Client: My target is a tail protein from Shewanella: MTTIDSIDIAVDLLWLNRDNTPRVAANMKRALNGAPLVQQTIIPAGIAMELGTKSGWMLRTEFEQLKDHAAITLTAFTLAYEGTSYNVVWDNTAGSPITGEDLFDEVGGFEKLTNVVLKFLTL

The starting design is a 63-residue minibinder: SNPTEREIREVRRLIREAFRLARRPSVEAYREQRDVIREIRRRQRRNPALRRVIREEFERLEQ

Computed backbone of the complex, before any changes:
């Protein structure tokens, strides 16, 4: 069971980027003699969490509820995922934090969506 | 125009594949399903008559 703030999510979510999230920021410059000058640091916070709908189809009503929450909630809240609680914000840094795929081209959209992606930043 | 028997058969197969992939809890299956869904939409845009076929198959599989 996944809970986003006070919203219980009916479908199972998969952590899409769990294994690909960098924990080290790195930067390289070249000295005048050509030698690399590398600066690296551990990223202490702000880990991107991308959750995707995998084991089912999300109701459009839930999708819209999440979009409404994201539109008004600019501060941190609790994400409960697979028995662990994370302190997060919606990740607005690269466009919409909530996207999904509609199966049909119909006015108002189909009642269910798939491939919904929810993007958070941990604090 | 009315969909051919081949078009109907192919889109039904794609819908079944999407449901099969939804039952596999892996990132690879998620990405494959996304591609399948996009292909279904692409075919639907080229032949809108397929929309009824797609809806009927979706409802059958969802039960």

Where does it sit?

Consultant: All structures and outcomes here are computed predictions, with no binding measurements behind them. The binder's three helices cover a patch of strands and loops. There the target offers hydrophobic side chains, including Leu14, Leu16, Trp57, Leu103, Phe104 and Phe110, alongside acidic ones such as Glu101 and Glu106.

Client: With the start as the running best, what does Q33R do?

Consultant: It is predicted to impair binding severely. Gln33, on binder helix 2, hydrogen-bonds to the target's Thr114. Arginine may be too long to replace it, though the variant has no reliable pose to confirm that.

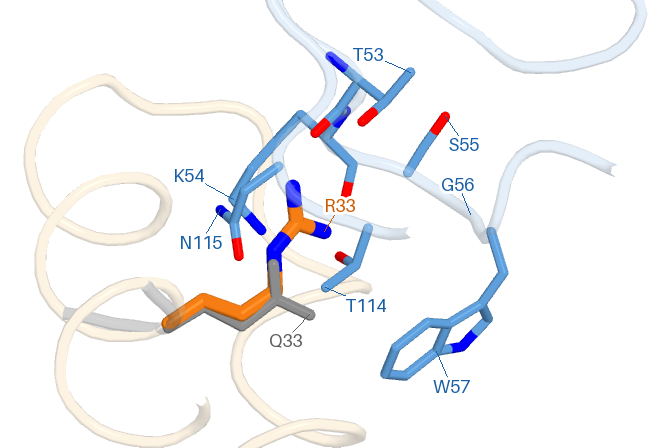
Q33R near target Trp57, Thr114 and Asn115, with the old side chain gray, the new one orange and target residues blue. Here and below, any dashes link polar atoms that lie close in one sampled model; the text follows the consensus of the predictions, so the two can differ.

Client: And Y30F, on the same helix?

Consultant: It scores above the start and becomes the running best. Tyr30 lies against target Leu16, Gly52, Thr53 and Asn115. Phenylalanine keeps those contacts and its backbone hydrogen bond to Asn115, gives up the side-chain bond to that residue's backbone, and adds target Val117. The spot seems to suit a plain hydrophobic ring. Elsewhere, binder Arg34 gains contact with target Glu101, while binder Arg55 loses target Phe110.

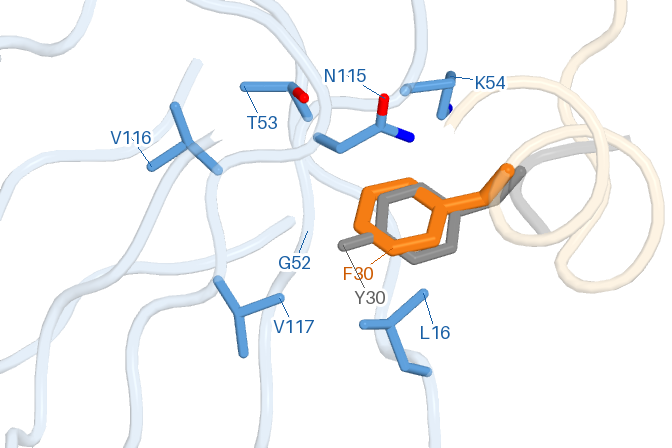
Y30F among target Leu16, Gly52, Thr53, Asn115 and Val117.

Client: What about F30S?

Consultant: That scores far below the running best, and the binder cannot be placed with confidence. Serine is small and polar, so it probably leaves bare the surface that the ring covers between target Leu16 and Val117.

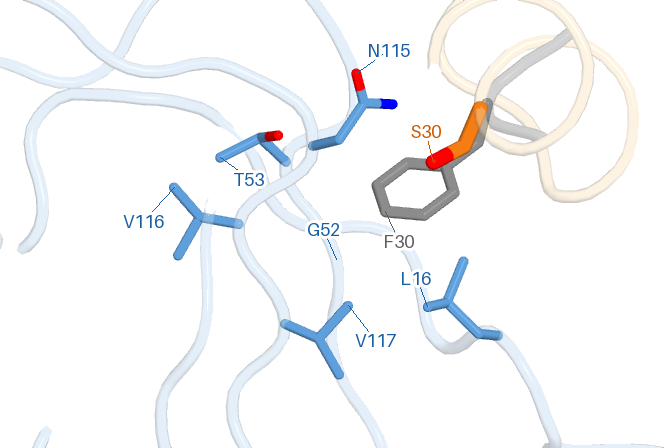
F30S beside target Leu16, Asn115 and Val117.

Client: How does F30N fare?

Consultant: It too is predicted to impair binding greatly, leaving the pose uncertain. An amide can form hydrogen bonds, but presumably cannot match the ring's broad contact with target Leu16, Gly52 and Thr53.

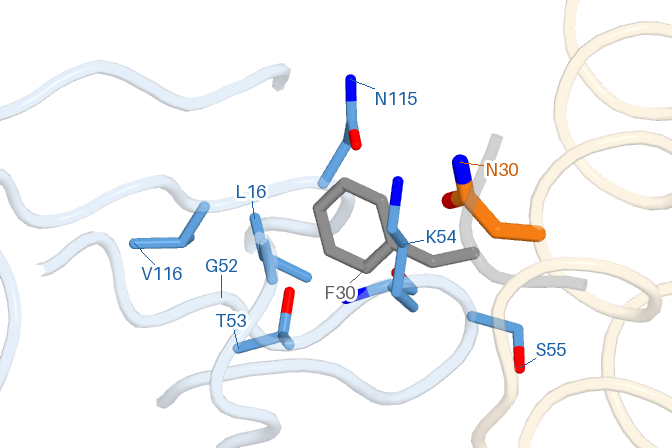
F30N with target Leu16, Gly52, Thr53 and Asn115.

Client: What happens with A22W, on helix 1?

Consultant: It scores far below the running best. Ala22 just grazes the target loop of Lys54, Ser55 and Gly56. No dependable pose emerges for tryptophan, but a likely reading is that even a light contact can leave little spare room.

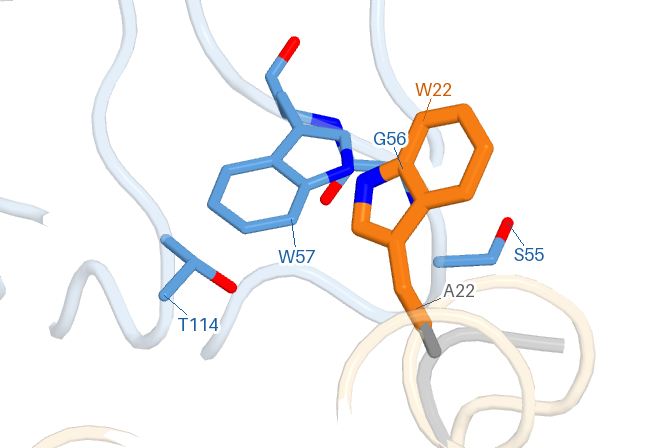
A22W next to target Ser55, Gly56 and Trp57.

Client: And I37K, on helix 2?

Consultant: Lysine is predicted to impair binding sharply. Ile37 rests against target Trp57 and Thr114. The variant's placement is unresolved, but burying a charge where a hydrophobic side chain meets tryptophan would plausibly be costly.

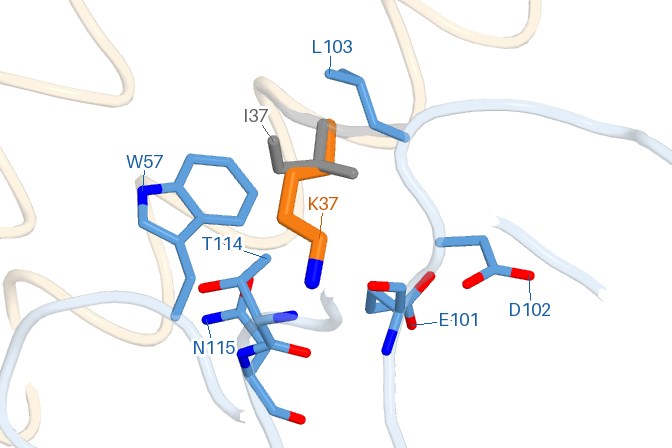
I37K near target Trp57, Leu103 and Thr114.

Client: What does I15L do on helix 1?

Consultant: It scores about level with the running best, so Ile15 stays. Isoleucine has no consistent target contact in this design, whereas leucine reaches target Leu103, and binder Arg55 regains target Phe110. These added contacts bring no clear predicted benefit.

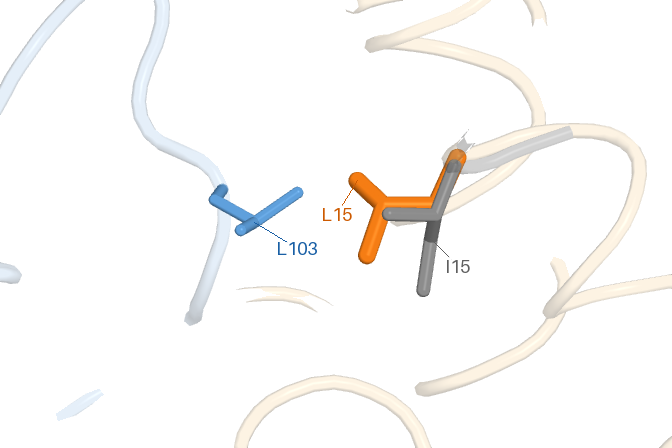
I15L beside target Leu103.

Client: What about A22P?

Consultant: This trial scores far below the running best, with no trustworthy pose. Proline lacks the backbone hydrogen used in helical bonding, so it may distort helix 1 where alanine skirts target Lys54 through Gly56.

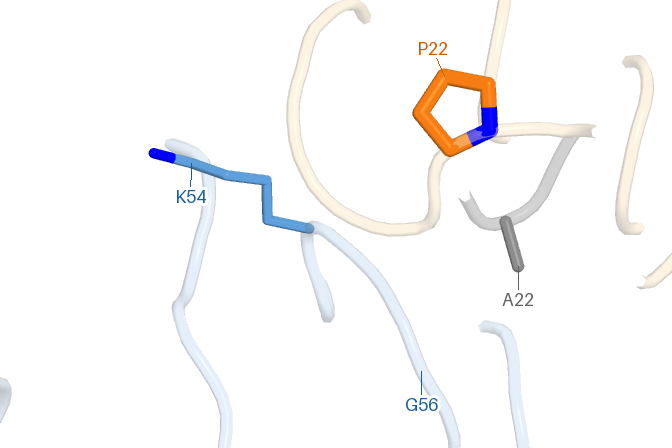
A22P near target Lys54 and Gly56.

Client: And F30R?

Consultant: Arginine is predicted to impair binding heavily, and its contacts cannot be assigned. It is large, but flexible and charged, which suggests that size alone cannot replace the ring against target Leu16 and Val117.

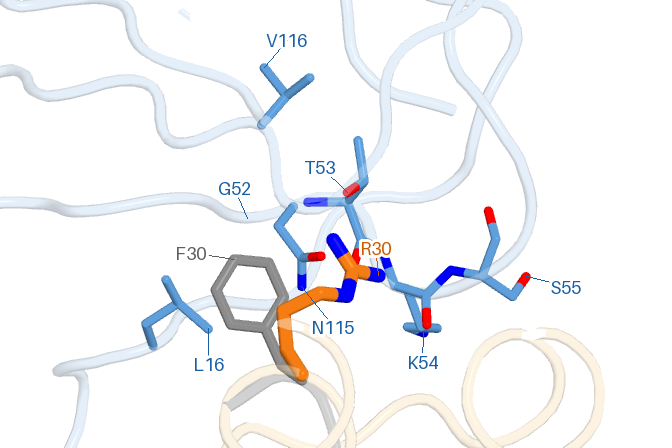
F30R among target Leu16, Thr53 and Asn115.

Client: How about P25Y, in the loop between helices 1 and 2?

Consultant: It scores far below the running best and yields no convincing pose. Pro25 leans on target Lys54. Its compact, rigid ring may both fit there and shape the binder's turn in a way tyrosine cannot.

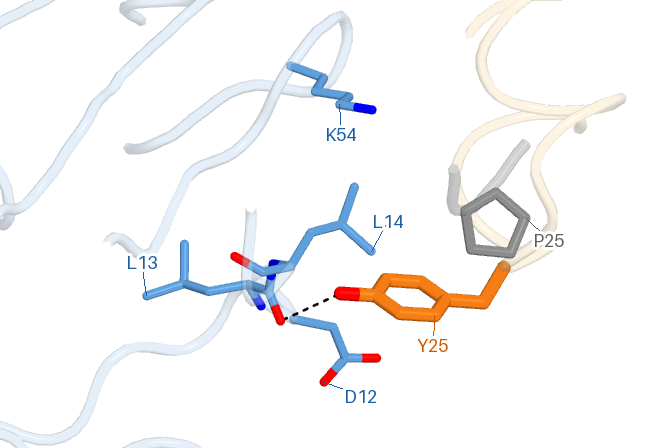
P25Y with target Asp12, Leu14 and Lys54.

Client: What do I40L and R55Y do together?

Consultant: The pair is predicted to improve binding, and both join Phe30 in the running best. On helix 2, Leu40 touches target Leu103 as isoleucine does. On helix 3, Tyr55 gives up arginine's salt bridge to target Glu106, keeps target Phe104 and adds Phe110. An aromatic ring plausibly suits those two phenylalanines, but neither edit appears alone, so neither can take the credit.

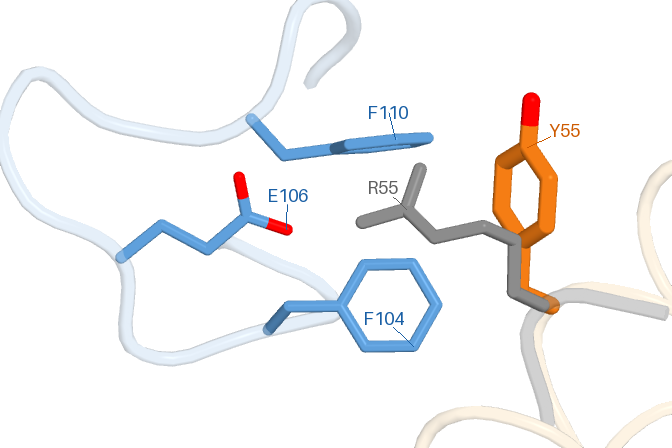
R55Y beside target Phe104, Glu106 and Phe110.

Client: And F30I with R31Q?

Consultant: Together they score far below the new running best, without a reliable pose. Arg31, on helix 2, has no lasting target contact, while Phe30 meets target Leu16, Gly52, Asn115 and Val117. Replacing a flat ring with branched isoleucine is the likelier cause, though this trial cannot separate the edits.

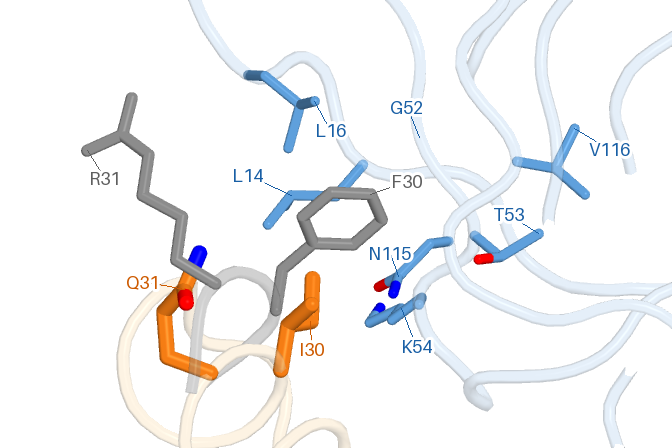
F30I and R31Q near target Leu14, Leu16 and Asn115.

Client: What does P25L do?

Consultant: It is predicted to impair binding strongly, and the binder's position becomes unclear. Leucine could in principle offer target Lys54 a nonpolar surface, as proline does. Taken with tyrosine, this points to proline's shape or backbone restraint.

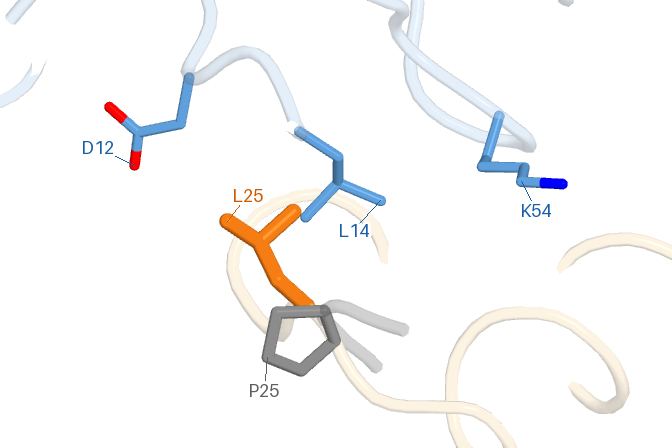
P25L next to target Asp12, Leu14 and Lys54.

Client: What about R38M with R45P, both on helix 2?

Consultant: That variant scores far below the running best and has no credible pose. Arg38 forms a salt bridge with target Glu101, and Arg45 with target Asp105. Both charges are removed, and proline may also bend the helix. Any of these changes could contribute.

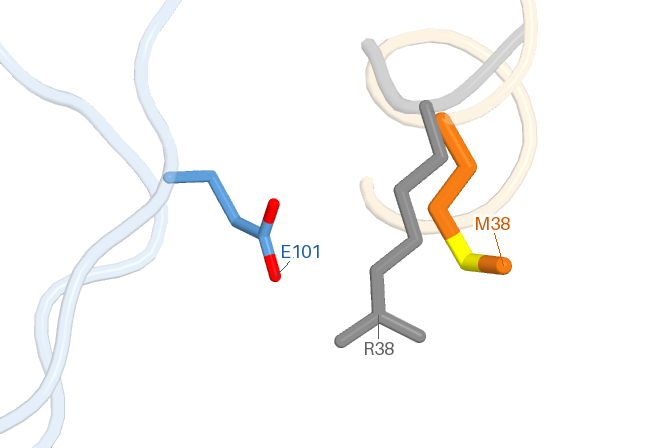
R38M beside target Glu101.

Client: How does F30N fare with Leu40 and Tyr55 present?

Consultant: Again it is predicted to impair binding severely, this time with a shifted pose. Asn30 leaves the ring's target partners Leu16, Gly52 and Val117, touching target Lys54 and hydrogen-bonding to Asn115 and the Ser55 backbone instead. Binder Pro25, Gln33 and Arg41 gain contacts with target Leu14, Ser55 and Phe104, respectively, while binder Ile15, Val27 and Arg34 lose target Leu103, Leu16 and Glu101. The new polar bonds apparently cannot make up for the ring's packing.

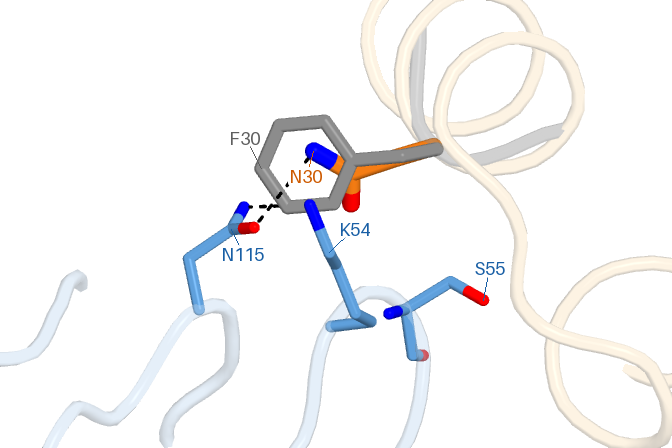
F30N with target Lys54, Ser55 and Asn115.

Client: And R31Y?

Consultant: It scores above the running best and is carried forward. Arg31 makes no steady contact, and tyrosine only brushes target Leu16. A ring may suit that hydrophobic edge, but so faint a contact does not really explain the gain.

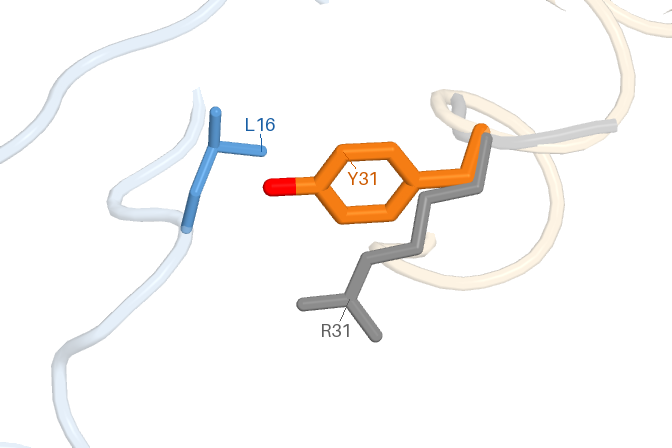
R31Y near target Leu16.

Client: What happens with A22R?

Consultant: Arginine is predicted to impair binding greatly, so alanine stays. The pose is uncertain, but as with tryptophan and proline, the residue probably fits poorly where helix 1 approaches target Lys54, Ser55 and Gly56.

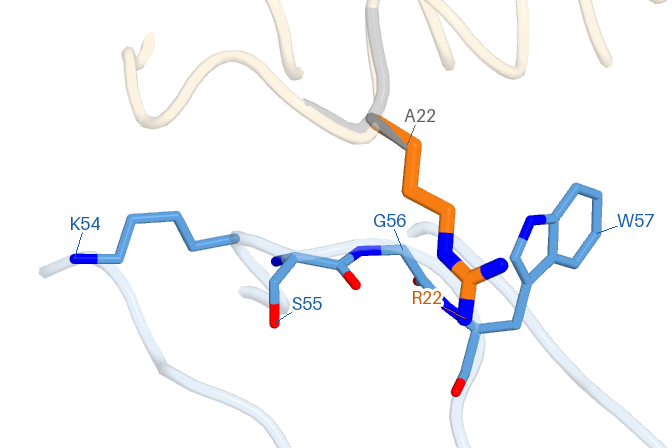
A22R beside target Lys54, Ser55, Gly56 and Trp57.

Client: Which design is best overall?

Consultant: The one carrying Y30F, R31Y, I40L and R55Y, which scores far above the start and has a confidently predicted interface: SNPTEREIREVRRLIREAFRLARRPSVEAFYEQRDVIRELRRRQRRNPALRRVIYEEFERLEQ

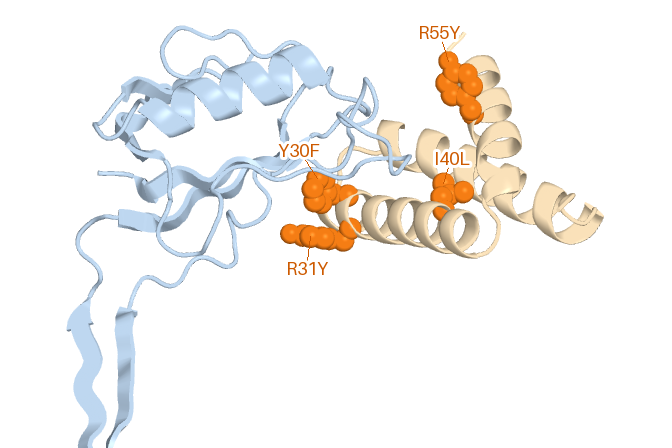
The whole final complex, with the target pale blue, the binder pale orange and side chains that differ from the start as orange spheres.

Client: So what does this target want from a binder?

Consultant: The predictions favor phenylalanine at binder position 30, against target Leu16, Gly52, Thr53, Asn115 and Val117. Tyrosine ranks lower there, and serine, asparagine and arginine far lower. They also favor hydrophobic cover for target Trp57, Leu103, Phe104 and Phe110, supplied by binder Ile15, Phe19, Ile37, Leu40, Ile54, Tyr55 and Phe58. Position 15 accepts leucine too, Leu40 and Tyr55 are supported only as a pair, and Phe19, Ile54 and Phe58 only by their modelled contacts. Tyrosine is preferred over arginine at 31, for unclear reasons.

Around that core, the favored design keeps binder Gln33 hydrogen-bonded to target Thr114, and sets binder Arg38, Arg41, Arg45 and Arg51 against the acidic loop bearing target Glu101, Asp105 and Glu106. The predictions argue against lysine at 37, arginine at 33, the R38M and R45P pair, and F30I with R31Q. They also disfavor bulk or proline in place of binder Ala22, and larger residues in place of Pro25, although both positions touch little of the target.